Side chains at a nanobody interface with NsrR

A phenylalanine stands out from a helix of our target, the Corynebacterium transcriptional repressor NsrR, in a site that also offers a histidine and acidic side chains. We compare variants of a nanobody against this site, calling the best design so far the baseline. Every complex here is a computed model, and every binding outcome is a prediction drawn from such models.

Target sequence: MLMQLKKSSDLSLQVLMFIAHLGPGQRTTAAAVAEALGASKAHVAKVVSTLASLQYLDSAKGRGGGIALMPDALDRSLGALIRQLEQGEVVDCQACALSGACGLRGHLARAQEAFFASLDGVKIAEVV

Starting nanobody, numbered sequentially like the target: QVQLVESGGGMVQPGGSLRLSCAASGFTFETLAMSWVRRAPGKGPEWVSVIYLRLGTTSYADSVEGRFTISRDNAKNTLYLQMNSLKPEDTALYYCARLVRLTAFHLRRYWGQGTQVTVSS

The two are predicted to dock like this:
Amino acid sequence: MLMQLKKSSDLSLQVLMFIAHLGPGQRTTAAAVAEALGASKAHVAKVVSTLASLQYLDSAKGRGGGIALMPDALDRSLGALIRQLEQGEVVDCQACALSGACGLRGHLARAQEAFFASLDGVKIAEVV
Amino acid sequence: QVQLVESGGGMVQPGGSLRLSCAASGFTFETLAMSWVRRAPGKGPEWVSVIYLRLGTTSYADSVEGRFTISRDNAKNTLYLQMNSLKPEDTALYYCARLVRLTAFHLRRYWGQGTQVTVSS
């Protein structure tokens, strides 16, 4: 089974990559990002809030504010970022309990972690 | 073949005005934004202004806001920078840049060769 990213994770990566391609010292807004990417402003605002809470973006209000990349964001692990953005289990735990196949859950969790771990050595800068 | 060609630079006295142009050709992918970036002698690149192409929203660096105006003529595929109330600190090589989306996760920034602006008495 091929792992598929959530739509919010896809947009988070696109937002981060867009901001990474802005020039040095350039700040932006959720509205400008939404315009550039053709995404809803509400969805972009939520993504910006999430990335700011994870300390990939600096988001400040008021004069001289806006959104910018945190200084070390691009030096961080891609695997760590995707792991933070992706949550939840691969298989429905209730289905495992009914079948008595709780061992499948363990194998799929390890496979999912192996997927994230394979990206841990990749810096975000390498994919922008 | 992708090209960005800047023009309109020159020498002007403090308080004067210049209008820079950037002609774009050869672009077949979606353009997300166009911008002006300048490089003063002995300094690194400094972002000046951007226009986002879907709706035409503009933004400026604090150092030029109120004096510079970015605009685009879609019919001529040309970006402009109207520079008013020029100061010696505005002396720099001015580059046009174009941010293009190649795929959902692959962006590319293209640059021109630059045009020199010199503000001096």

The first design combines A104S and F105V in CDR3, and predicted engagement is comparable to the start. The binder's Phe105 rests against target Asp10, Leu13, Gln14 and Met17, which the smaller valine only grazes, while position 104 stays marginal. That packing appears dispensable here, but the start remains the baseline.

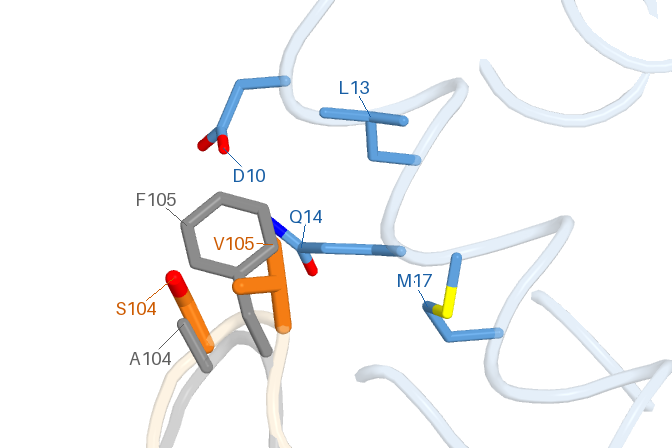
A104S and F105V near Asp10, Leu13, Gln14 and Met17, with old side chains gray, new ones orange and target residues blue. Throughout, dashed lines are the polar contacts of just the one model drawn; the description keeps to bonds found in a majority of the models.

Introducing L99I in CDR3 is predicted to raise binding. Isoleucine keeps leucine's contacts with target Phe18 and His21 and adds Leu22, while the binder's Ala33 now meets Phe18. Branching nearer the backbone probably suits this largely hydrophobic patch. We carry Ile99 forward.

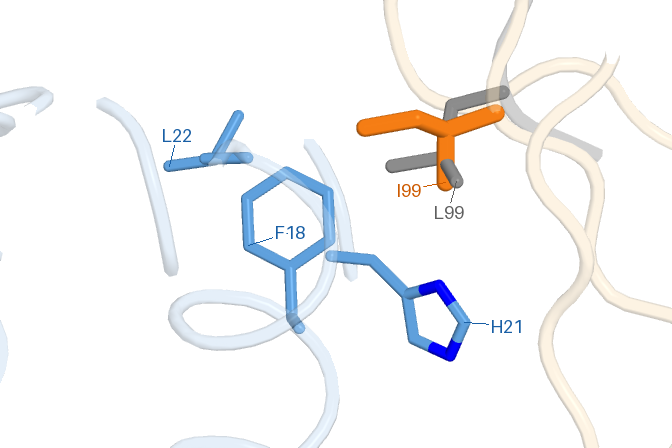
L99I beside target Phe18, His21 and Leu22.

The binder with L55G and R109T falls far below the baseline in predicted binding. Its Leu55 had lain against target Glu35 and made a backbone hydrogen bond to it, while its Arg109 bonded to the backbone of target His21 and Leu22. The variant has no reliable pose, and this pairing cannot tell us which swap is responsible.

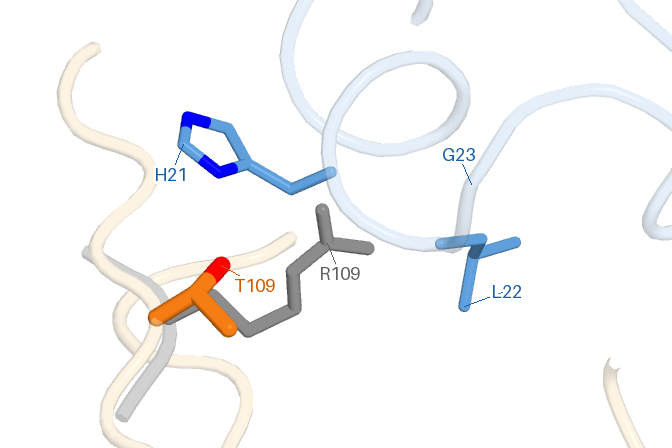
R109T overlaid on the baseline pose, near target His21, Leu22 and Gly23.

With L32Y in CDR1, modelled engagement is sharply reduced. The binder's Leu32 sits against target Phe18 and Ala36, and the tyrosine variant cannot be placed with confidence. A larger ring with a polar tip may fit this nonpolar spot poorly.

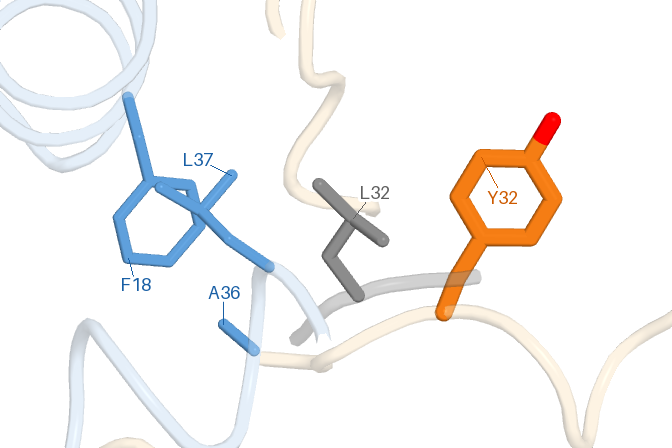
L32Y overlaid on the baseline pose, near target Phe18, Ala36 and Leu37.

Introducing A33W and Y52H is expected to lower binding greatly. The binder's Ala33 touches target Phe18, and its Tyr52 lies against Phe18, Ala32 and Glu35 while hydrogen bonding to Thr28. No dependable pose emerges. Tryptophan may crowd the site, or histidine may fall short of tyrosine's reach.

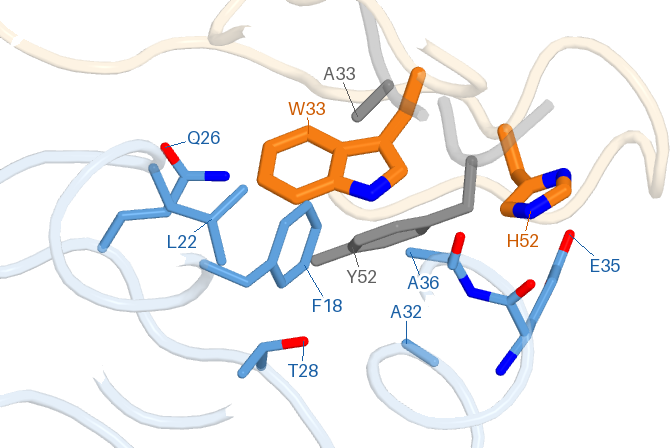
A33W and Y52H overlaid on the baseline pose, around target Phe18, Thr28, Ala32 and Glu35.

The binder with R109V is predicted to underperform the baseline by a wide margin. Valine's side chain cannot replace arginine's hydrogen bonds to the backbone of target His21 and Leu22. Lost polarity is a plausible cause, though the model offers no trustworthy pose to inspect.

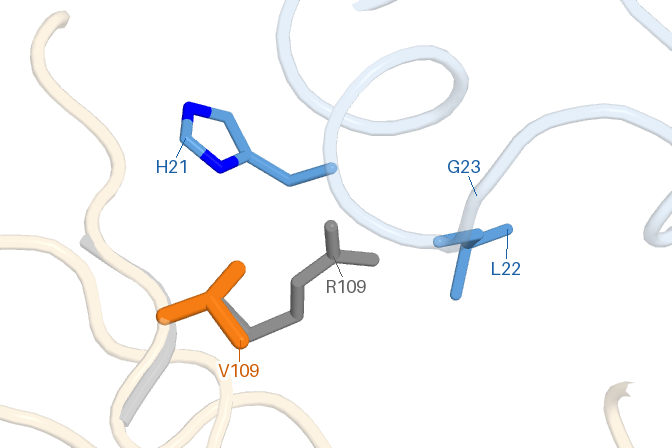
R109V overlaid on the baseline pose, near target His21, Leu22 and Gly23.

With R109T alone, predicted engagement improves. Threonine hydrogen bonds to target His21 in place of arginine's bonds to the target backbone, although the binder's Leu107 loses its backbone bond to His21. Threonine is shaped much like valine, so its hydroxyl probably makes the difference. Thr109 joins the baseline.

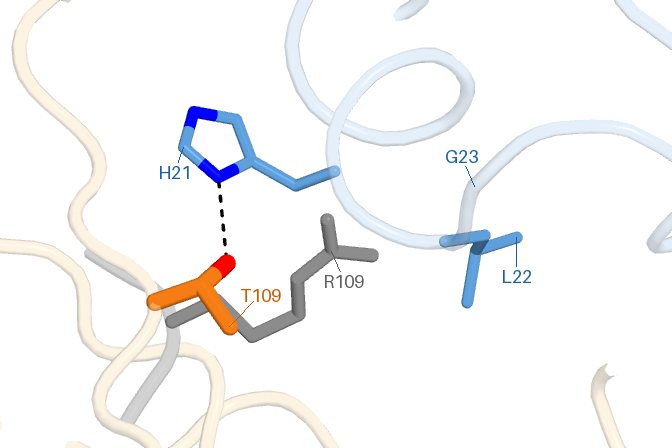
R109T beside target His21, Leu22 and Gly23.

Introducing R108K is expected to leave binding about the same. Both side chains are positive and only brush target His21, so little changes at the interface. The baseline keeps Arg108.

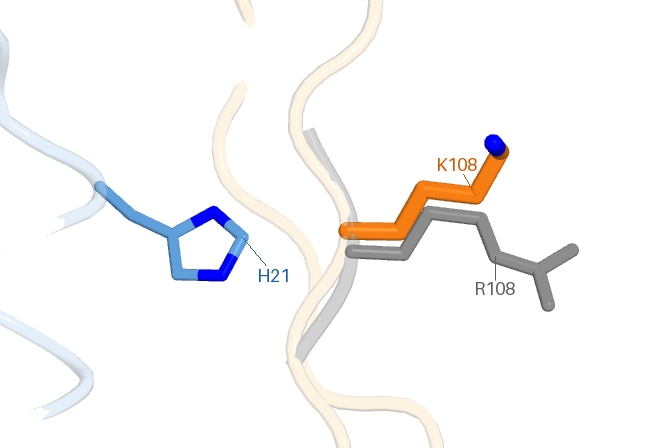
R108K beside target His21.

The binder with L53T and A104R is predicted to outbind the baseline. Its Ala104 scarcely reached target Gln14, whereas Arg104 lies against Gln14 and Asp10 and forms a salt bridge with the aspartate. Binder position 53 only skims target Glu35 either way. The charge pair is a plausible explanation, but neither swap is tested alone, and both go forward.

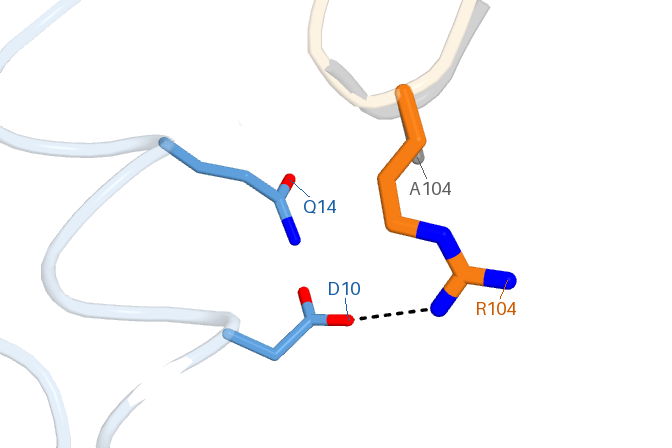
A104R beside target Asp10 and Gln14.

With I99M, computed engagement drops steeply. Methionine still contacts target Phe18, His21 and Leu22, but the binder's Ala33 leaves Phe18 and its Arg101 loses a hydrogen bond to the backbone of target Leu37. The longer, more flexible chain may disturb how its neighbors sit.

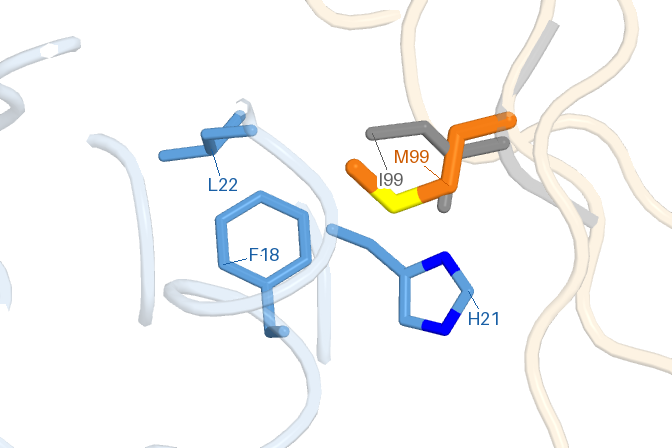
I99M beside target Phe18, His21 and Leu22.

Introducing T109Q is predicted to lower binding severely. Threonine's bond to target His21 disappears, and the nanobody adopts a different pose, with glutamine against target Phe115 and Leu119 and bonded to Ser118. Polarity alone seems insufficient at this position, where geometry probably matters too.

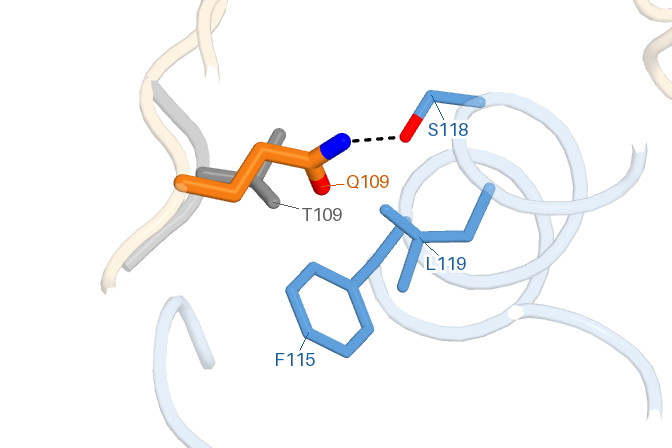
T109Q near target Phe115, Ser118 and Leu119, with the earlier binder overlaid on the new pose.

The binder with A33N and F105Y trails far behind the baseline in predicted binding. Its Tyr105 keeps the ring's packing and adds a hydrogen bond to target Asp10, but Asn33 gives up target Phe18 and merely grazes Ala36. The pose shifts: despite new contacts elsewhere, the binder's Leu32 leaves target Phe18 and Ala36, and its Tyr52 loses the bond to Thr28. A polar amide in that nonpolar cluster may be the trouble, although this design does not separate the swaps.

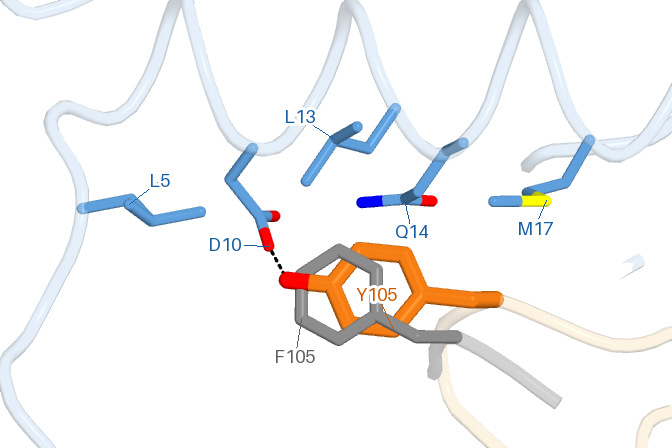
F105Y beside target Asp10, Leu13, Gln14 and Met17.

With L55G alone, modelled engagement is greatly reduced, and no convincing pose is found. Glycine removes the side chain that lay against target Glu35 and may loosen the CDR2 backbone that bonds to it. Since R109T alone is favorable, L55G probably explains the earlier result for their combination.

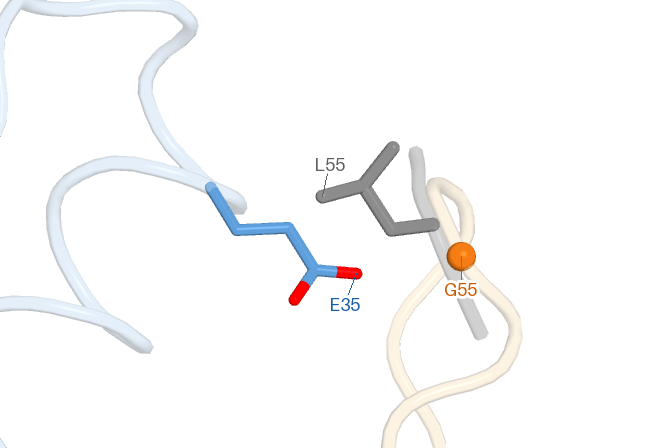
L55G overlaid on the baseline pose, near target Glu35.

Introducing R54W is expected to weaken binding drastically. The binder's Arg54 lies along target Glu35 and Gly38 and hydrogen bonds to the backbone of Glu35 and Ala36, near a helix end. Exposed carbonyls in such places suit arginine, and a rigid indole probably cannot reach them as well, though the variant's pose is uncertain.

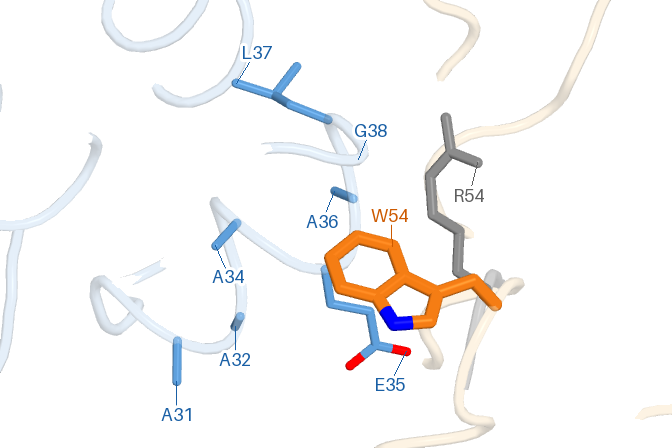
R54W overlaid on the baseline pose, near target Glu35, Ala36 and Gly38.

The binder with Y52W and R54N is predicted to do far worse than the baseline, and it cannot be placed reliably. Tryptophan lacks the tyrosine hydroxyl that likely bonds to target Thr28, and asparagine may be too short for arginine's bonds to the target backbone. Either swap, or both, could be responsible.

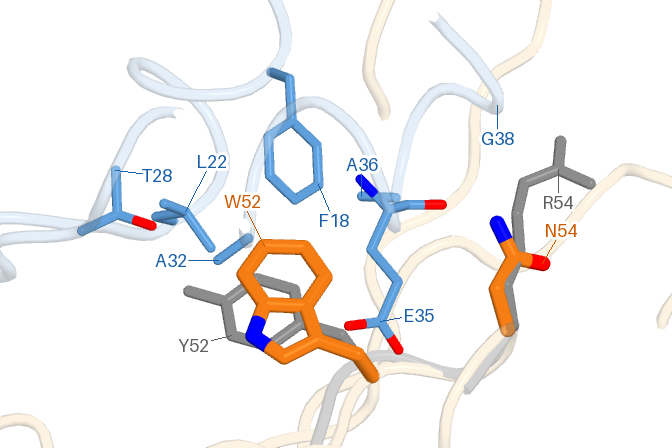
Y52W and R54N overlaid on the baseline pose, around target Phe18, Thr28, Glu35 and Gly38.

With T103G and F105Y, predicted engagement improves. The binder's Tyr105 retains the packing against target Asp10, Leu13 and Gln14 and adds a hydrogen bond to Asp10, while its Arg101 gains one to Gln14. Position 103 has no lasting target contact before or after. The hydroxyl may help, as may a more pliable loop, and we keep both swaps.

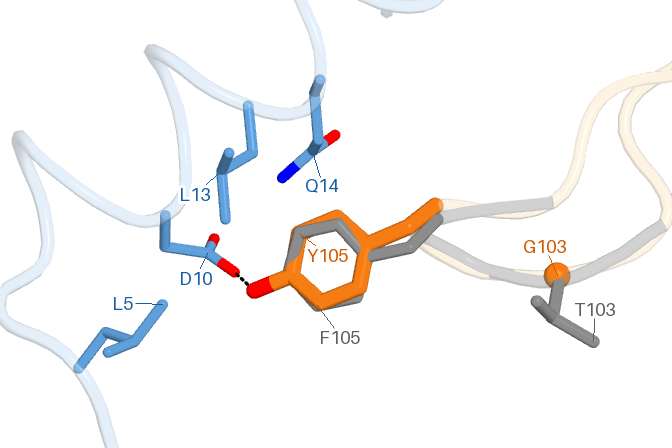
T103G and F105Y with target Leu5, Asp10, Leu13 and Gln14.

This last design is the best overall, with predicted binding far better than the start. It carries L53T, L99I, T103G, A104R, F105Y and R109T.

Final sequence: QVQLVESGGGMVQPGGSLRLSCAASGFTFETLAMSWVRRAPGKGPEWVSVIYTRLGTTSYADSVEGRFTISRDNAKNTLYLQMNSLKPEDTALYYCARIVRLGRYHLRTYWGQGTQVTVSS

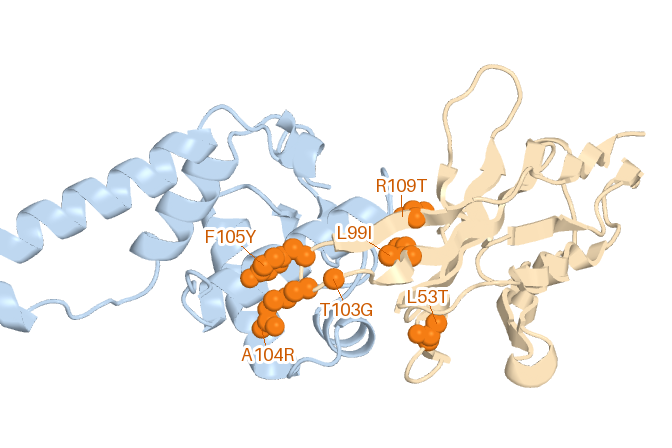
The final complex, with the target pale blue, the binder pale orange and side chains that differ from the start as orange spheres.

What does this target want from a binder? Around its Phe18, the predictions favor closely fitted packing by the binder's Leu32, Ala33, Tyr52 and Ile99. Near target Glu35, they favor a CDR2 with a long hydrogen bond donor, Arg54, and a hydrophobic Leu55. At target His21, they favor the short, hydroxyl-bearing Thr109. Facing target Asp10, they lean toward a positive Arg104 and a hydrogen-bonding Tyr105, though each arrives with a companion swap.

The same predictions advise against tyrosine at binder position 32, tryptophan at 54, glycine at 55, methionine at 99, and valine or glutamine at 109. Enlarging the binder's Ala33 or replacing its Tyr52 also looks risky, although that evidence comes only from paired swaps.